Editing a minibinder against a bacterial endonuclease

The target is an endonuclease from Bacteria candidate phyla, possibly just one domain of it.

Target sequence: MNDLKTKGQLGEQLAQERYLARGYQLKAKNFTIRGGEIDLVMQKADELVFVEVKVVDGIQDWTSYLSARKFQALERSIEAYCFREGWEESVRLDVVFIARGKVLEVYENVSNN

Starting binder: MEELFERLPSPEFQRLVSRLTPEERREVLERGERVYREHGASEEVVPPLIFILAELILRRRSQ

The two are predicted to dock like this:
């Protein structure tokens, strides 16, 4: 319980630092609505990148870690953020995989068909 | 790394993998192998990563 929350916060910081080093600016952390949350919102030029951080080490029940409900909540949260900010330019959802204090993989543009 | 699919006896994982095309299975395996090779990730880390990658691929194509 506490370990997962702490690892999540560290994972979010690691992901944030990776994007900052690549020229992105932090727009929001832990943006929350009823029924959804976005870990990070980053921006570079006219592209807004929503980041979901997945810590994949030390987890016993990881098969429930990313569900249809979680994706729907992410999509609702993205829409809410864009509406609140009046954002009409490009958006992207990335998933960042974290283990043992490192970014292992970034799966970019999950929601693009 | 193909043996990772065989070493993950979870019914949920097996059902998920069965929904992937052969090409998608190769992508998941290639990404998992790259993470293992480049980061020295333990067998403990690669299974959850490939499970989540498979979920992401399935959701992307359902659009």
């Amino acid at each position: 319980m506490n370990d997962l929350k702490t690892k999540g916060q560290l994972g979010e910081q690691l992901a944030q630092e990776r994007y900052l080093a690549r020229g992105y600016q932090l727009k929001a952390k832990n943006f929350t609505i009823r029924g959804g949350e976005i870990d990070l919102v980053m921006q570079k030029a006219d592209e807004l990148v929503f980041v979901e951080v997945k810590v994949v080490d030390g987890i016993q029940d990881w098969t429930s870690y990313l569900s249809a409900r979680k994706f729907q909540a992410l999509e609702r949260s993205i829409e809410a953020y864009c509406f609140r900010e009046g954002w009409e330019e490009s958006v992207r959802l990335d998933v960042v995989f974290i283990a043992r204090g490192k970014v292992l993989e970034v799966y970019e543009n999950v929601s693009n068909n | 790394m193909e043996e990772l699919f065989e070493r993950l006896p979870s019914p949920e994982f097996q059902r998920l993998v069965s929904r992937l095309t052969p090409e998608e299975r190769r992508e998941v395996l290639e990404r998992g192998e790259r993470v293992y090779r480049e980061h020295g990730a333990s067998e403990e880390v690669v299974p959850p990563l490939i499970f989540i990658l498979a979920e992401l691929i399935l959701r992307r194509r359902s659009q």

All structures and binding effects here, however plausible, are computed rather than measured.

1. Binder G40, in a loop, grazes target R100, and binder R60, in helix 4, hydrogen-bonds to target Y107. Would G40Y/R60V be a predicted gain or loss for binding? Result: A loss, and the starting design remains the running best. No reliable binding arrangement emerges. Valine cannot make the side-chain hydrogen bond, and tyrosine may strain a loop suited to glycine, but either edit could be responsible.

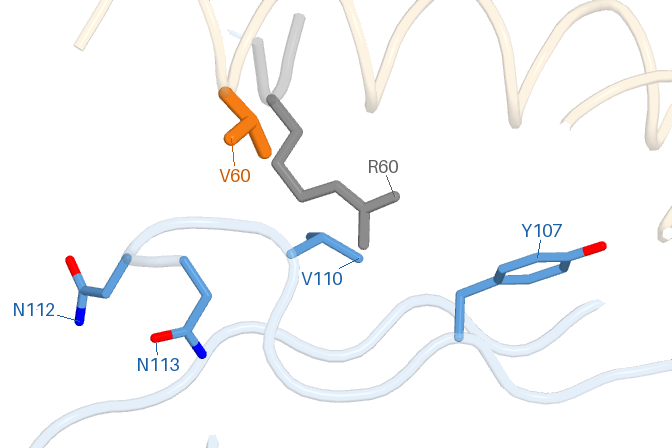
R60V near target Y107 and V110, with the old side chain gray, the new one orange and target residues blue. Each close-up shows one of several predicted models, with close polar atoms joined by dashes; some don't hold up in repeat predictions, and the text doesn't count them.

2. Binder L56, in helix 4, rests in a hydrophobic patch of target L66, F71, V95, F97, Y107 and V110, while binder R60 bonds to Y107. Which direction does predicted binding move with L56M/R60D? Result: Downward. The complex cannot be modelled with confidence. Flexible methionine may fill the patch less snugly, and short, charged aspartate may suit its greasy rim poorly.

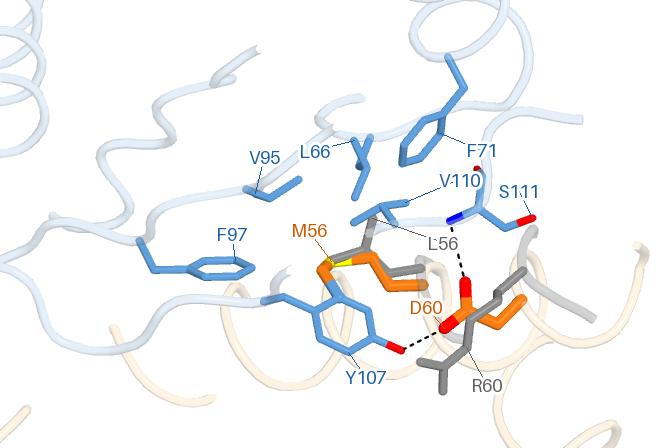
L56M/R60D with target L66, F71, V95, F97, Y107 and V110.

3. Binder H39, in helix 3, touches target L104, and binder P48, in helix 4, lies against target W62. Is H39Y/P48V likely to strengthen predicted binding? Result: No, it probably weakens it. The binder's placement becomes uncertain, leaving no contacts to explain why. Proline often sits well near the start of a helix, so losing it may matter.

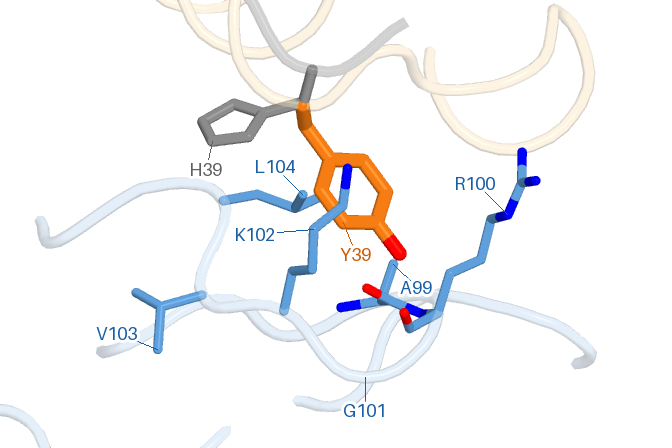
H39Y near target K102 and L104, with the variant laid onto the earlier design's pose.

4. Binder L56 occupies the hydrophobic patch, and binder R59, a turn along the helix, touches target A68 and F71. Would L56I/R59Y be a gain or a loss in modelled binding? Result: A gain, and this becomes the running best. I56 keeps the patch contacts except F71. Y59 covers target F71, V110 and S111 and hydrogen-bonds to target E75, while binder E27 gains a hydrogen bond to target Y107. Tyrosine plausibly suits this edge by offering both a ring for packing and a hydroxyl for the acid, though neither edit is tested alone.

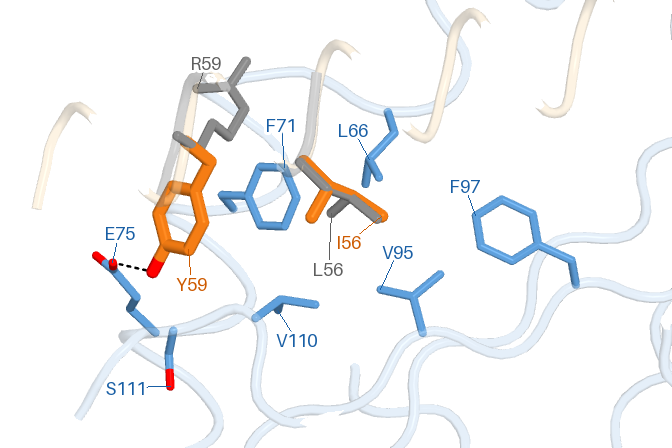
L56I/R59Y with target L66, F71, E75, F97 and V110.

5. Binder P48 touches target V56 and W62, and binder E55 only brushes target L66 and F71. Binder I56 and Y59 hold the patch and target E75. Which way does computed binding move with P48I/E55L/I56L/Y59R? Result: Sharply downward, with no trustworthy model of the complex. Undoing trial 4 probably contributes, but the edits at 48 and 55 may add to the cost.

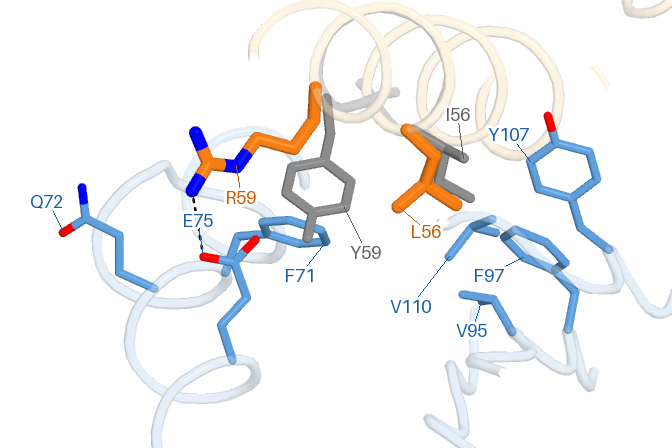
I56L/Y59R with target F71, E75, V95, F97 and Y107.

6. Binder L8, in a loop, has no lasting target contact. Binder I52, in helix 4, touches target K54, Y65, L66 and F97; binder E55 skims L66 and F71; binder R60 now leans on target Y107 and V110. Is L8P/I52Q/E55Q/R60K likely to strengthen predicted binding? Result: Yes, likely, and all four edits enter the running best. Q55 lies against target L66 and hydrogen-bonds to the backbone of target T63. Q52 retains L66 and F97, K60 keeps arginine's partners, and P8 stays off the interface. Binder F13 also reaches target W62. Glutamine at 55 may help because its amide can donate a hydrogen bond, which charged glutamate cannot.

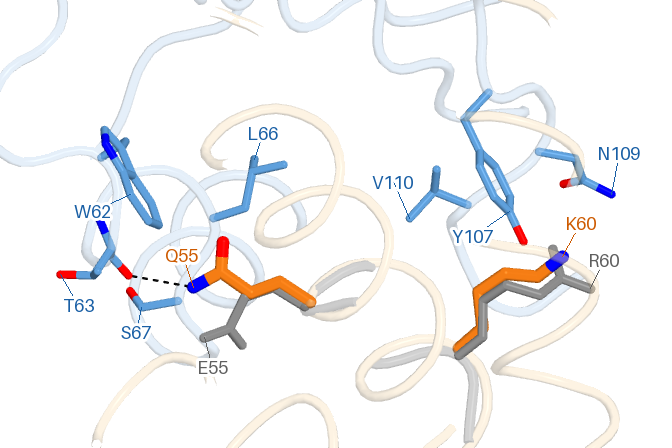
R60K/E55Q with target T63, L66, Y107 and V110.

7. Binder R34, in helix 3, forms a salt bridge with target E105, and binder Q52 lies over target L66 and F97. Would R34L/Q52R be a predicted gain or loss? Result: A large loss, and the binder finds no dependable position. Leucine cannot pair with E105, and arginine would put a charge on hydrophobic surface near target K54. Both are plausible costs.

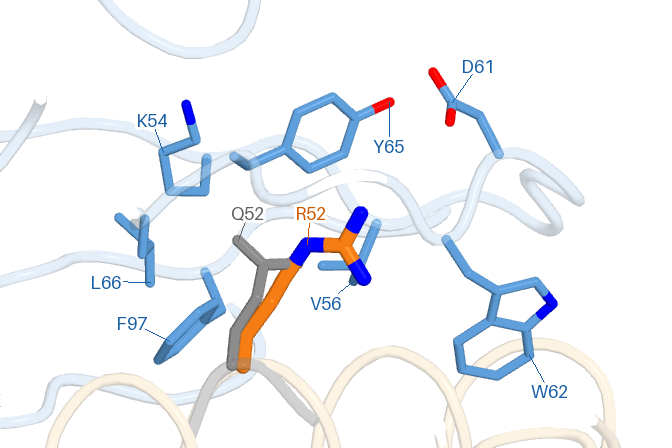
Q52R with target K54, Y65, L66 and F97.

8. Binder P48 meets target V56 and W62, and binder Q52 meets target L66 and F97. Which direction does modelled binding move with P48Y/Q52G? Result: Nowhere; it stays about flat, and the running best is unchanged. Y48 keeps proline's partners, adds target I59 and a hydrogen bond to its backbone, and bonds through its own backbone to target Y65. G52 makes only glancing contact, and binder Q55 loses its bond to target T63. The gains and losses may simply cancel.

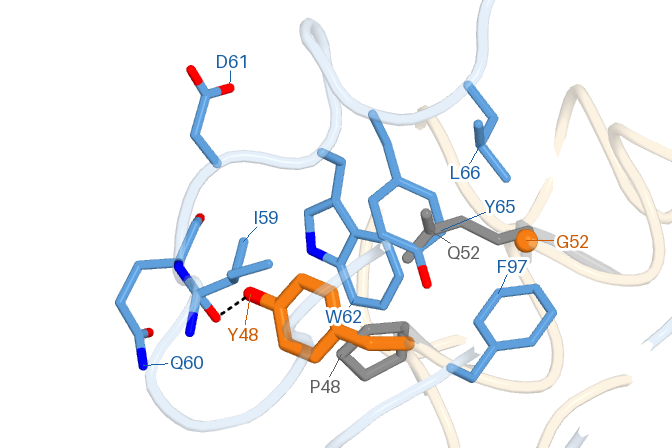
P48Y/Q52G with target I59, W62, Y65, L66 and F97.

9. Binder R31, in helix 3, forms a salt bridge with target E105 and rests on target Y107. Binder H39 touches target L104. Is R31P/H39R likely to improve computed binding? Result: No, it probably weakens it greatly. R39 hydrogen-bonds to the L104 backbone, but P31 loses the salt bridge and binder E27 lets go of Y107. Besides removing the charge, a proline in mid-helix may distort helix 3.

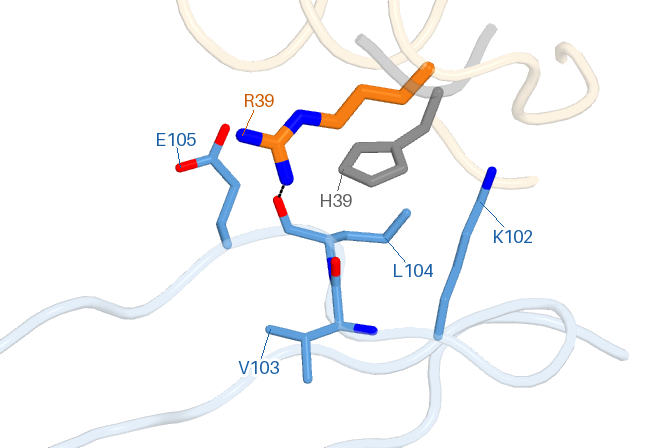
H39R with target K102, V103, L104 and E105.

10. Binder E27, in helix 3, touches and hydrogen-bonds to target Y107. Binder Q55 bonds to the backbone of target T63 and touches target L66. Would E27Q/Q55E be a gain or a loss in predicted binding? Result: A large loss. Q27 makes no lasting contact, and E55 keeps L66 but not the backbone bond. The swap preserves net charge, so placement seems to matter: an acid to accept from the tyrosine hydroxyl, an amide to donate to the backbone.

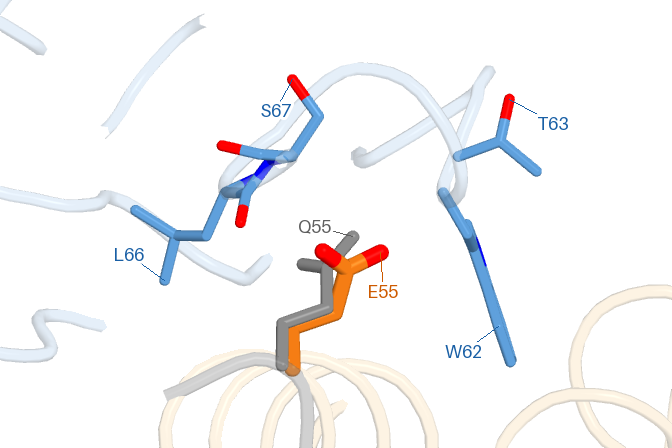
Q55E with target W62, T63, L66 and S67.

11. Binder R31 engages target E105 and Y107, and binder V35, also in helix 3, touches target L104 and E105. Binder H39 meets L104, and binder P48 meets target V56 and W62. Which way does predicted binding move with R31K/V35P/H39Y/P48I? Result: Far downward. K31 makes no salt bridge despite its charge, and binder E27 loses Y107. P35 and Y39 still touch L104, while I48 meets target I59, W62 and Y65. As in trial 9, a proline may disturb helix 3, so lysine cannot be singled out.

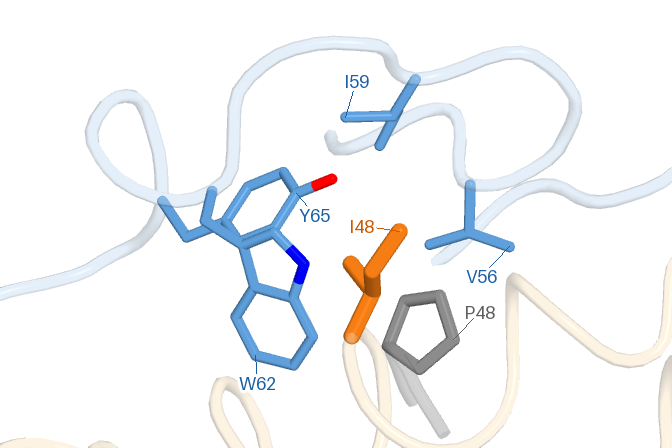
P48I with target V56, I59, W62 and Y65.

12. Binder E27 bonds to target Y107, and binder V35 touches target L104 and E105. Binder L53, in helix 4, spans target F97 and Y107, while the terminal Q63 has no settled partner. Is E27D/V35T/L53V/Q63M likely to strengthen modelled binding? Result: No, it probably weakens it. D27 loses Y107, T35 retains only L104, V53 keeps both rings, and M63 reaches target S111 and N112. Aspartate may be too short for the hydrogen bond, though the other edits could share the cost.

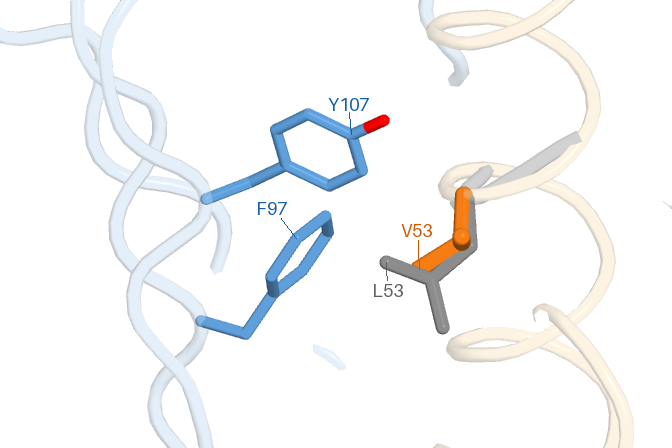
L53V with target F97 and Y107.

13. Binder P48 sits against target V56 and W62, and binder L53 against target F97 and Y107. Would P48F/L53I be a computed gain or loss? Result: A large loss. Both positions keep their partners and F48 adds target I59, so their own contacts do not explain it. Binder Q55 does lose its bond to target T63, hinting at a shift of helix 4.

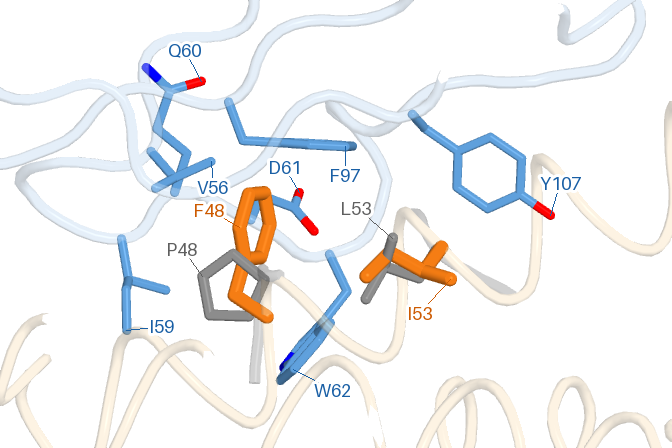
P48F/L53I with target V56, I59, W62, F97 and Y107.

14. Along binder helix 4, V45 touches target D57 and A99, P48 touches target V56 and W62, and F51 touches target W62 and T63. Binder Y59 covers target F71 and V110 and bonds to target E75. Which direction does predicted binding move with V45L/P48M/F51L/Y59E? Result: Steeply downward. L45 trades D57 for target L104, and M48 and L51 retain only W62. E59 touches target A68 and F71 but loses the hydrogen bond. Repulsion from E75 and poorer packing around W62 may both contribute.

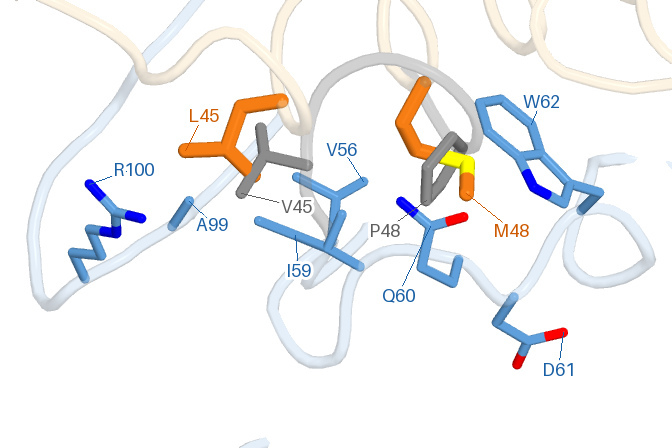
V45L/P48M with target V56, W62, A99 and R100.

15. Binder S42, in the loop before helix 4, has no regular target contact, and binder I57, within that helix, touches target Y107. Is S42P/I57V likely to strengthen predicted binding? Result: Yes, likely, and both edits join the running best. P42 settles against target R100, and the smaller V57 still reaches Y107. Proline may stiffen the loop while adding a contact, but its share of the gain is unknown.

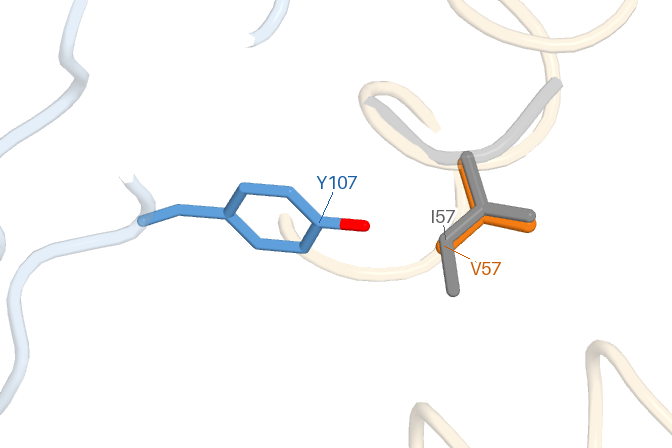
I57V with target Y107.

16. Binder S10, in a loop, makes no consistent contact, and binder P48 rests on target V56 and W62. Would S10P/P48Q be a gain or a loss in modelled binding? Result: A loss. P10 reaches W62, but Q48 leaves it, touching target V56 and Q60, and binder Q55 loses its bond to target T63. Polar glutamine is probably a poorer partner than proline for the tryptophan ring.

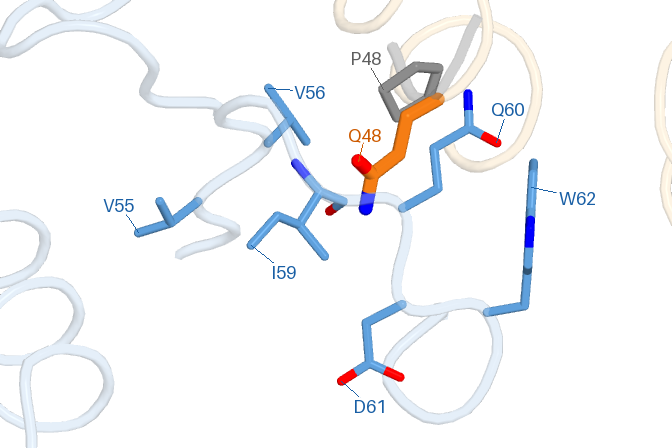
P48Q with target V56, Q60 and W62.

17. Binder E27 bonds to target Y107, which binder V57 also touches. Binder P47, early in helix 4, meets target W62, and binder Q52 covers target Y65, L66 and F97. Which way does computed binding move with E27A/P47A/Q52P/V57L? Result: Far downward. A27 and A47 lose their contacts, while P52 and L57 keep theirs. Those losses, perhaps with strain from a proline inside helix 4, could account for the drop.

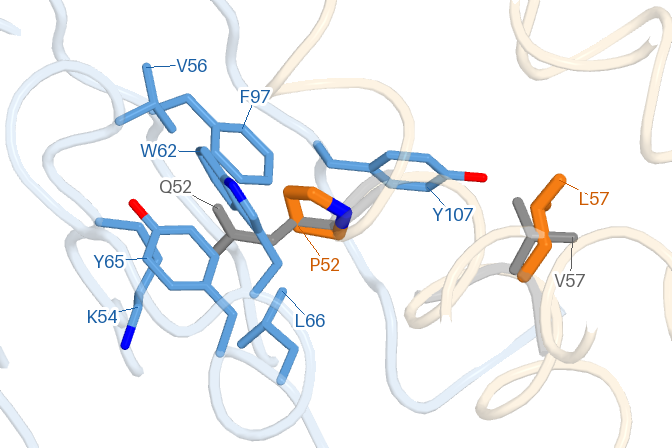
Q52P/V57L with target Y65, L66, F97 and Y107.

The best design overall comes from trial 15 and carries L8P/S42P/I52Q/E55Q/L56I/I57V/R59Y/R60K. Its interface is modelled with confidence, and it is predicted to bind far better than the starting design.

Final binder: MEELFERPPSPEFQRLVSRLTPEERREVLERGERVYREHGAPEEVVPPLIFQLAQIVLYKRSQ

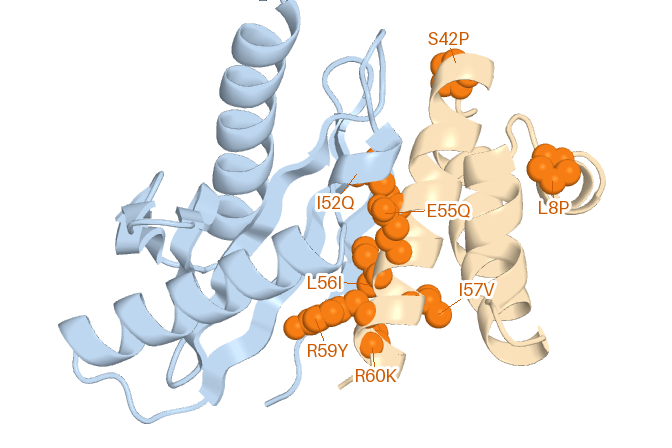
The final complex, with the target pale blue, the binder pale orange and side chains that differ from the start as orange spheres.

Every trial combines edits, so preferences at single positions are inferences. The predictions favor a hydrophobic center, with binder L49, L53, I56 and V57 covering the patch formed by target L66, V95, F97, Y107 and V110. Around target W62 they favor the rings of binder F13, P47, P48 and F51, although tyrosine at 48 is tolerated alongside glycine at 52. Binder V35 and H39 cover target L104, and a loop proline at binder 42 meets target R100.

At the rim, the predictions favor specific polar partners from the binder: glutamate at 27 for target Y107, arginines at 31 and 34 for target E105, glutamine at 55 for the target T63 backbone, and tyrosine at 59 for target F71 and E75. Binder 60 appears to suit a long, basic side chain. They disfavor designs with mid-helix prolines, acids at 59 or 60, arginine at 52, or even conservative replacements at 27 and 31.